Biochemist: The target is an ABM domain-containing protein: MTAVIALVWMFDVRPDMTHDFERFYGADGDWTALSRRSRSFLGSSFLKDIASSSRYLLVEYWGEMVVYEKHVASFEKAIEALQRERDRFVLRMDAVGVFNALDTPDRKGPTWSRRGG

The starting nanobody, numbered sequentially along its chain, is: QVQLVESGGGSVQAGGSLRLSCAASGSIFRILTMGWFRQAPGKEREGVAALERGSRRKYYADSVKGRFTVSLDNAKNTVYLQMNSLKPEDTALYYCAAEPRVTRRVLDPSEYDYWGQGTQVTVSA

Backbone model:
Amino acid sequence: MTAVIALVWMFDVRPDMTHDFERFYGADGDWTALSRRSRSFLGSSFLKDIASSSRYLLVEYWGEMVVYEKHVASFEKAIEALQRERDRFVLRMDAVGVFNALDTPDRKGPTWSRRGG
Amino acid sequence: QVQLVESGGGSVQAGGSLRLSCAASGSIFRILTMGWFRQAPGKEREGVAALERGSRRKYYADSVKGRFTVSLDNAKNTVYLQMNSLKPEDTALYYCAAEPRVTRRVLDPSEYDYWGQGTQVTVSA
């Protein structure tokens, strides 16, 4: 009966700073490291727009919204600092919403290409 | 659905102070920026101050810089406007507003999706 939720943001990034932005939210980035402090963080999909090399979608998967909210409260100062750092790269950010992650056939997530190498 | 409720308005003499509060409820995730706007009789609504909830970055209209301070209590989802050294020209209906974006146009009322009902501030000479 556990519903996985998806938190969704969209970003327009300075074209000359996309590498720094991609590192920040990437697998080894400081934002991702903070999210991993919670056992409720289940991973993310970090997507780059094919039609625009500086537009991105970030989807974070969490077990429960209340645990995400507690995580944000617990790490408020760290999150503030990280978001100020992120703002150096970002022209616009939208909080798209919170969604139930529904079961779908053959859904594997965006990491399938890393296994193929 | 975001709901915003302002409080703290009233009447003061010039030079006085007031503190406005705006409590947010509902879809808090979609509130990235909160702002204060005001509208005096016969004038267009104008931006006064704004705050980005995550970074805590603050923005002020030139007419209020050094006199007004915006702040956030994230635990209560409440933004405040501390208004000091009030002038008669600060007399207006003050509105709280919120948007799901971080943009460079944070004092533009057309950028905001959610609005409170307003609270009156009156400053007598």

All structures and outcomes here are computed predictions, plausible but unverified by measurement.

Binder S55 hydrogen-bonds through its backbone to target Q83 and R84, R56 salt-bridges target E76 and touches E80, and V102 pairs backbones with target M93. Tell me whether S55N+R56P+V102L leaves predicted binding better or worse than the start.

Structural biologist: Far worse, with no reliable placement on the target. Proline removes a positive charge and may distort CDR2, but any of the three substitutions could be responsible.

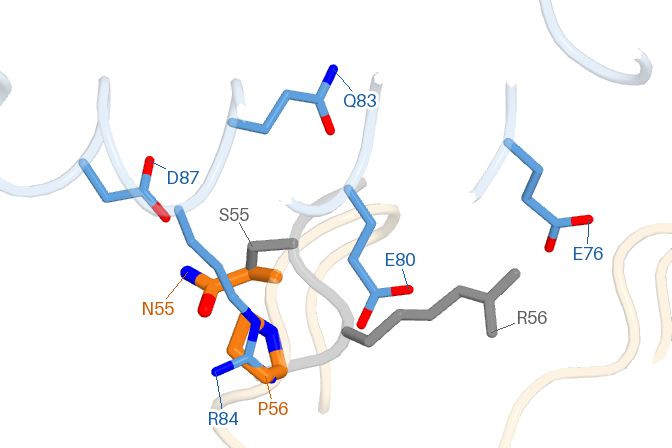
R56P and S55N near target E76, E80, Q83 and R84, with old side chains gray, new ones orange and target residues blue. Throughout, dashed lines are the polar contacts of just the one model drawn; only those that persist from model to model count as bonds in the text.

Biochemist: Does R56K alone, at that contact with target E76 and E80, lose or gain predicted affinity?

Structural biologist: It gains, and becomes the best design so far. Lysine keeps both contacts, and binder framework residue N74 adds a hydrogen bond to target E76. A slimmer cation may fit better against this acidic stretch of helix.

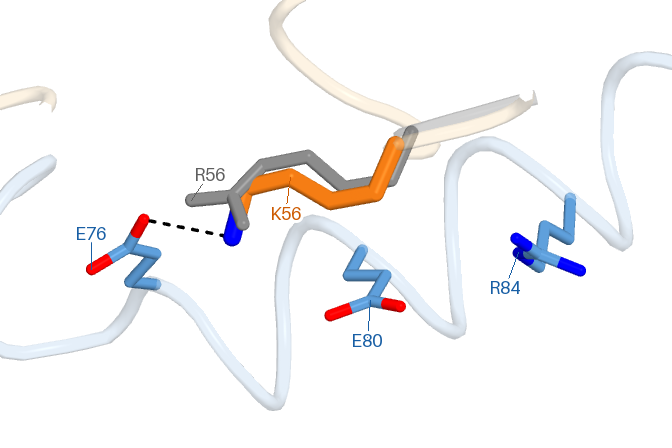
R56K beside target E76, E80 and R84.

Biochemist: Binder R57 salt-bridges target D87 and lies against the like-charged R84, while V102 bonds to target M93's backbone. How is modelled binding affected by R57K+V102P?

Structural biologist: Very negatively, and no convincing complex emerges. Proline lacks an amide hydrogen and could disrupt the backbone pairing, though the lysine may also contribute.

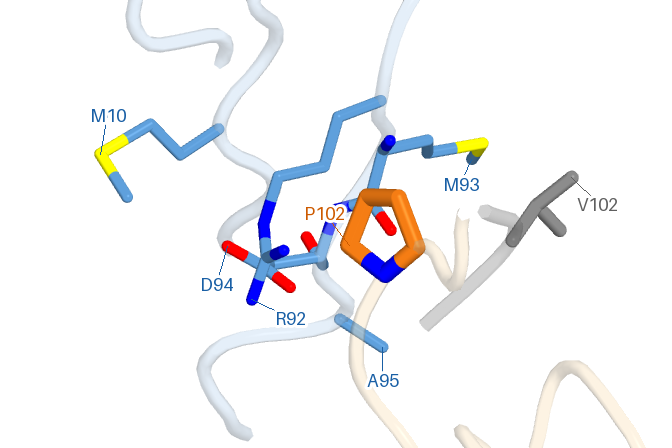
V102P near target R92, M93 and D94.

Biochemist: Binder F29 nestles against target L7, W9, A95, G97 and V98, and R101 rests on target R92 and D94. Is F29M+R101E expected to bind better or worse than the best design so far?

Structural biologist: Much worse, with its placement uncertain. Losing an aromatic ring from a hydrophobic patch could hurt, as could putting an acid beside target D94.

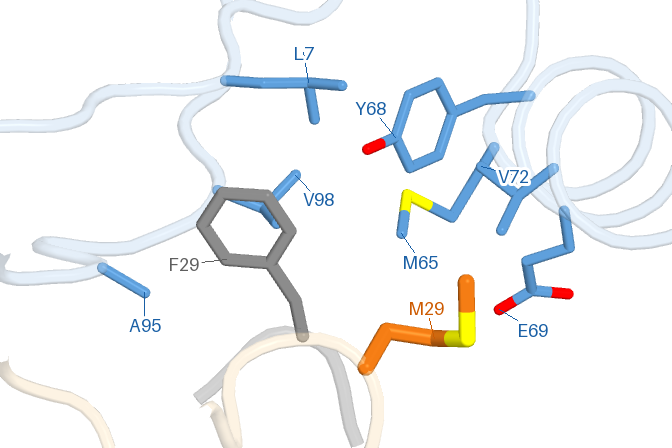
F29M among target L7, M65, A95 and V98.

Biochemist: Binder R101 sits close to a like charge in target R92. Does R101F alone lose or gain predicted affinity?

Structural biologist: It loses a great deal, leaving no dependable contacts to inspect. I infer that arginine's fit beside the acidic target D94 outweighs any repulsion from R92.

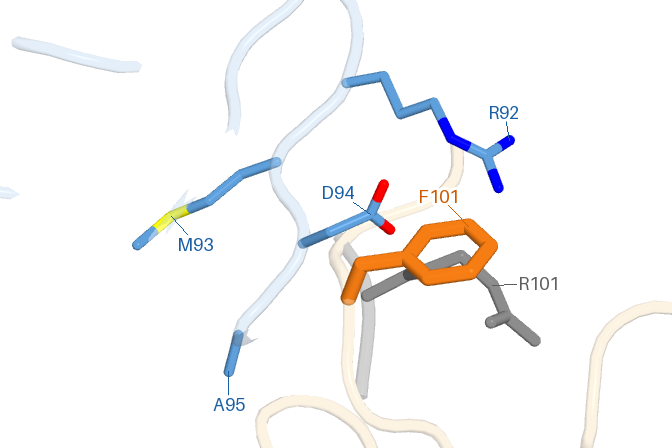
R101F beside target R92, M93, D94 and A95.

Biochemist: How is computed binding affected by F29W, which enlarges the ring touching target L7, W9 and their neighbours?

Structural biologist: Negatively. Tryptophan keeps target G97 and V98 and reaches M65, but gives up L7, W9 and A95. It seems too bulky to settle where phenylalanine does.

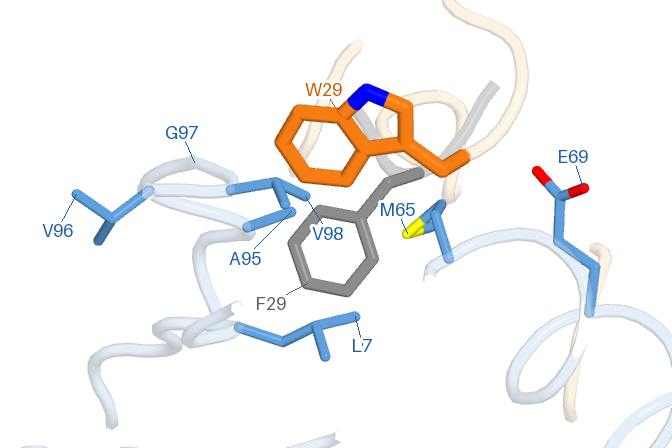
F29W with target L7, M65, G97 and V98.

Biochemist: Binder V102 meets target M93 through the backbone. Tell me whether V102M leaves predicted binding better or worse.

Structural biologist: Worse. Methionine retains that bond and adds packing against target D87, V90 and M93, but binder R101 and T103 lose their packing against target R92. The longer side chain may win its contacts at its neighbours' expense.

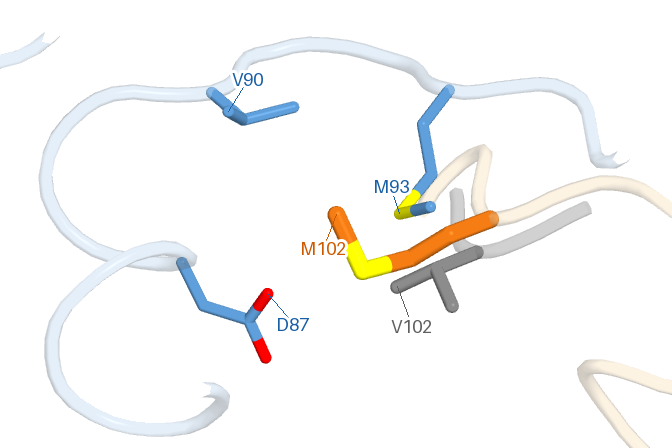
V102M with target D87, V90 and M93.

Biochemist: Binder S55 has backbone bonds to target Q83 and R84, while V106 makes no lasting contact. Does S55I+V106P lose or gain modelled affinity?

Structural biologist: It gains, so both join R56K in the best design so far. Isoleucine lies across target Q83, R84 and D87, keeping the backbone bond to R84. Binder K56 switches its salt bridge from target E76 to E80, and binder R57's charge no longer crowds target R84. Covering the carbon portions of those polar helix side chains probably helps. P106 still lacks a steady contact but might stiffen CDR3, so the credit can't be assigned.

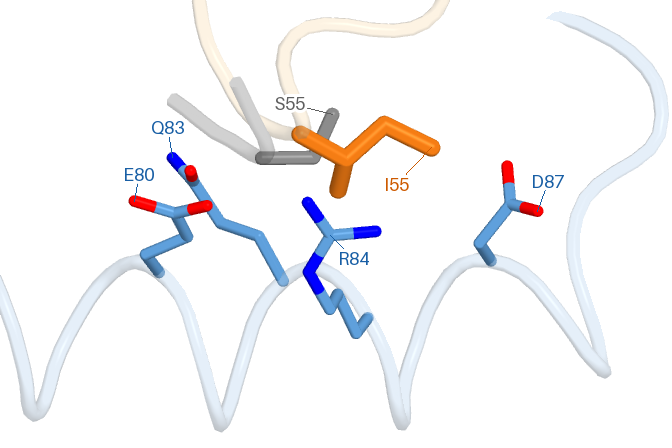
S55I beside target E80, Q83, R84 and D87.

Biochemist: Binder I55 now rests on that helix, and P100 pairs backbones with target A95. How is predicted binding affected by I55S+P100E?

Structural biologist: Very negatively; this candidate has no trustworthy bound arrangement. Serine presumably surrenders the helix packing, while glutamate may loosen CDR3 and bring a negative charge near target D94.

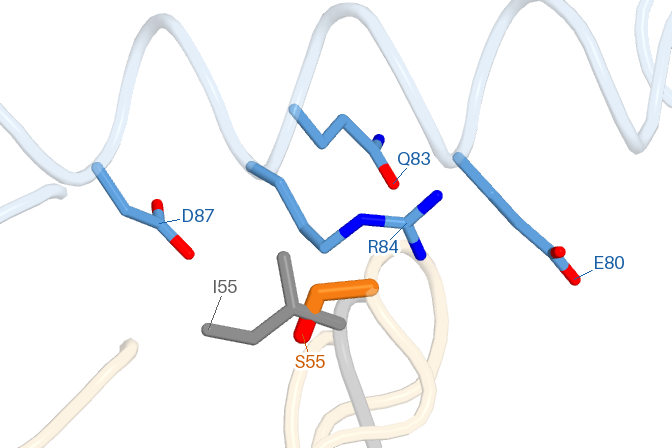
I55S near target Q83, R84 and D87.

Biochemist: Binder R30 hydrogen-bonds to the backbone of target A95 and V96, the strand P100 also meets. Is R30F+P100K expected to bind better or worse?

Structural biologist: Far worse. K100 keeps the backbone bond, and F30 covers target L7, W9, M65, A95 and V98. Binder F29 leaves target L7, W9 and A95 for M65, Y68 and E69. The two rings appear to compete for one patch, although losing proline could matter too.

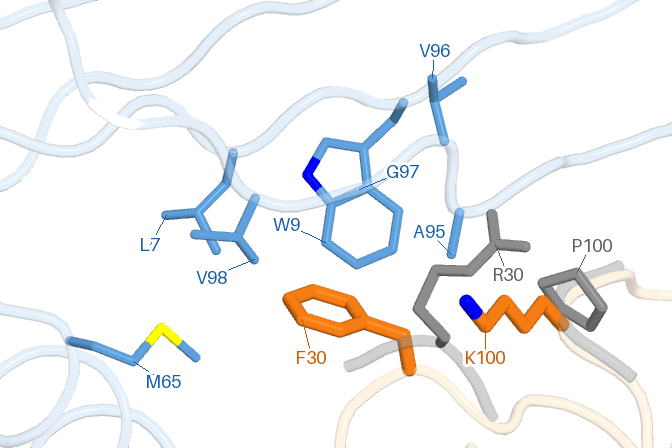
R30F and P100K with target L7, W9, M65, A95 and V98.

Biochemist: Binder K56 salt-bridges target E80, and R104 only grazes target L91. Does K56Y+R104Y lose or gain predicted affinity?

Structural biologist: It loses heavily, and the nanobody sits differently. Y56 moves onto the target's L7 and W9 patch, hydrogen-bonding to the backbone of V8, V96 and G97, while Y104 meets target E80 and R84. Binder F29 and R30 lose contacts with target A95. Trading two cations for aromatics may encourage this less favorable arrangement.

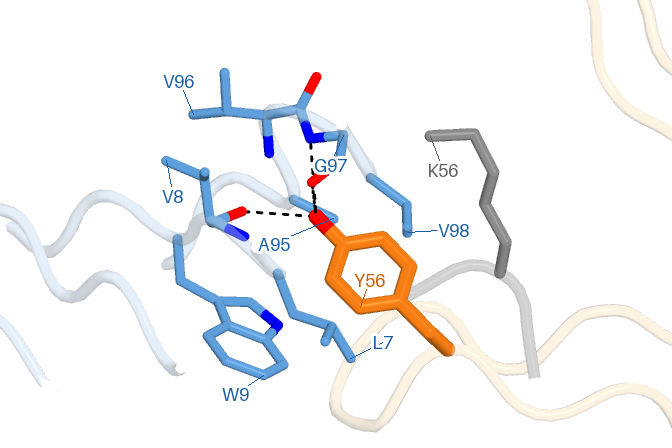
K56Y with target L7, V8, W9, V96 and G97.

Biochemist: How is modelled binding affected by K56I alone, replacing the partner of target E80?

Structural biologist: Very negatively, with no well-defined docking. Isoleucine cannot form a salt bridge, which suggests that this position needs its positive charge.

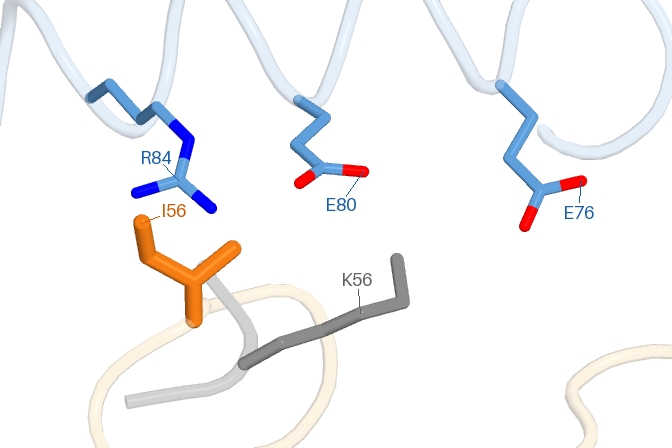
K56I near target E76, E80 and R84.

Biochemist: Binder R30 bonds to target A95 and V96, E99 has no consistent contact, and T103 brushes target R92. Tell me whether R30M+E99G+T103D leaves predicted binding better or worse.

Structural biologist: Better, and all three carry forward into the best design so far. M30 lies along target A95, V96 and G97, and D103 rests against target R92. Binder L32, P100 and R101 gain packing against target D94, A95 and R92, respectively. Flexible methionine may suit the strand without displacing F29, aspartate complements the target arginine, and glycine may let CDR3 settle. Their individual contributions remain unresolved.

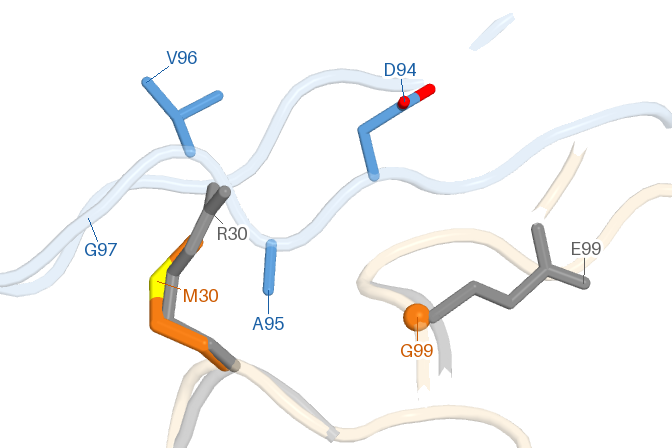
R30M and E99G with target D94, A95, V96 and G97.

Biochemist: Binder I55 covers target Q83, R84 and D87, and R101 now salt-bridges target D94. Does I55G+R101L lose or gain computed affinity?

Structural biologist: It loses substantially, and the model can't place it with confidence. Glycine removes the side chain lying on the helix, and leucine cannot keep the salt bridge. Either loss might be enough.

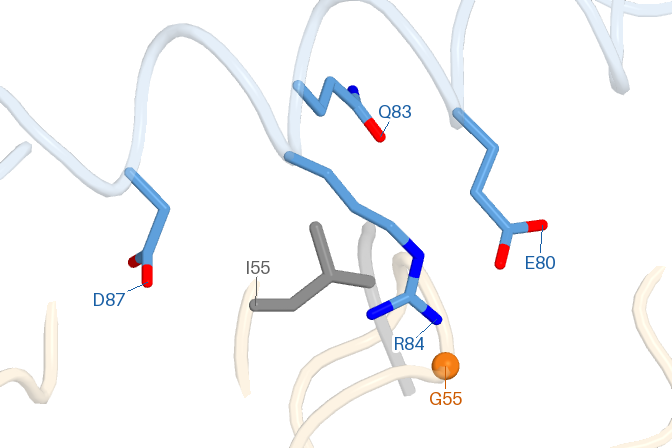
I55G near target Q83, R84 and D87.

Biochemist: Binder P100 both packs against target A95 and bonds to its backbone. How is predicted binding affected by P100T?

Structural biologist: Negatively. Threonine keeps the bond but loses the packing. Binder M30 reaches target W9 and V98, and binder D103 salt-bridges target R92, yet F29 slips off target L7, W9 and A95. Proline's rigid ring may help keep CDR1 seated as well as shaping CDR3.

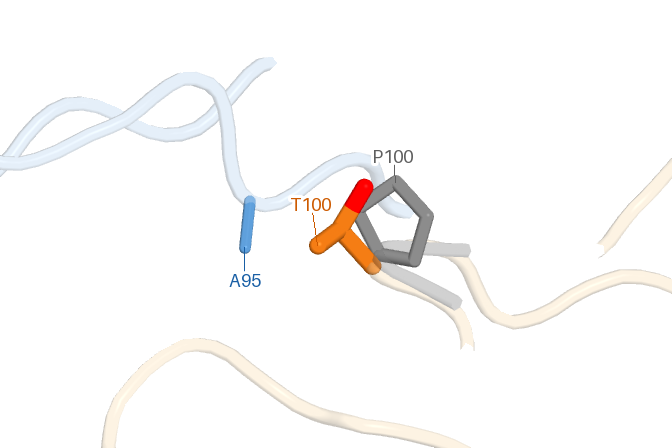
P100T beside target A95.

Biochemist: With binder F29 on the target's hydrophobic patch and I55 on its helix, is F29R+I55L expected to bind better or worse?

Structural biologist: Much worse, without a credible bound structure. Putting a charge against target L7 and W9 is probably costly, though leucine's different branching isn't examined separately.

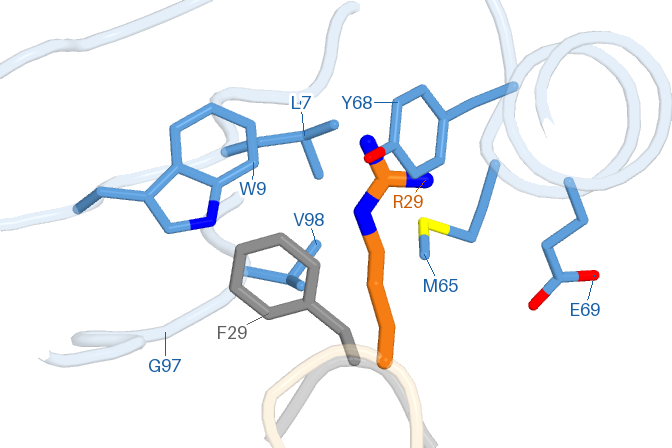
F29R among target L7, W9, M65 and V98.

Biochemist: Does F29I+R101E lose or gain predicted affinity, replacing that same ring and the arginine paired with target D94?

Structural biologist: It loses by a wide margin, and its placement is unresolved. Isoleucine is hydrophobic but lacks a flat aromatic face, and glutamate could repel target D94. This candidate can't separate the two effects.

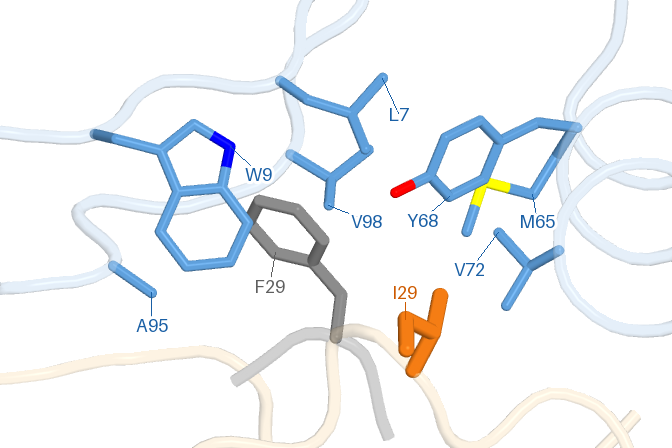
F29I among target L7, W9, A95 and V98.

Biochemist: Which design is best overall?

Structural biologist: The one carrying R30M+S55I+R56K+E99G+T103D+V106P, predicted to bind far better than the start, with a confidently modelled interface: QVQLVESGGGSVQAGGSLRLSCAASGSIFMILTMGWFRQAPGKEREGVAALERGIKRKYYADSVKGRFTVSLDNAKNTVYLQMNSLKPEDTALYYCAAGPRVDRRPLDPSEYDYWGQGTQVTVSA

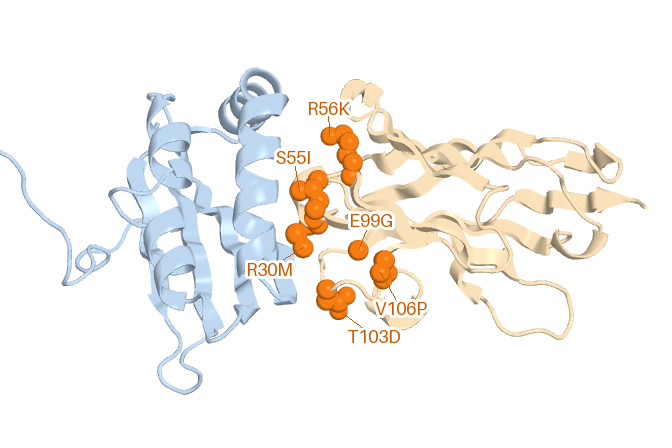
The whole final complex, with the target pale blue, the binder pale orange and side chains that differ from the start as orange spheres.

Biochemist: What does this target want from a binder?

Structural biologist: On the target's strands, the predictions favor phenylalanine at binder position 29, covering the patch around target L7 and W9. Beside it, the nonaromatic binder residues M30 and L32 lie along target M93 to G97. Binder P100 and V102 supply backbone pairing, R101 supplies a cation for target D94, and the acidic D103 lies against target R92.

On the helix, they favor a branched hydrophobe at binder position 55, here isoleucine, and a cation at 56, preferably lysine, for target E80. Binder R57 and R104 both salt-bridge target D87, and binder N74 hydrogen-bonds to target E76. The binder's M30, I55, G99, D103 and P106 are supported only in combination.

The predictions argue against replacing binder F29 or P100, removing the positive charge at 56 or 101, lengthening V102 to methionine and, more tentatively, adding a competing ring at 30. They favor new contacts that leave the existing anchors on the strands in place.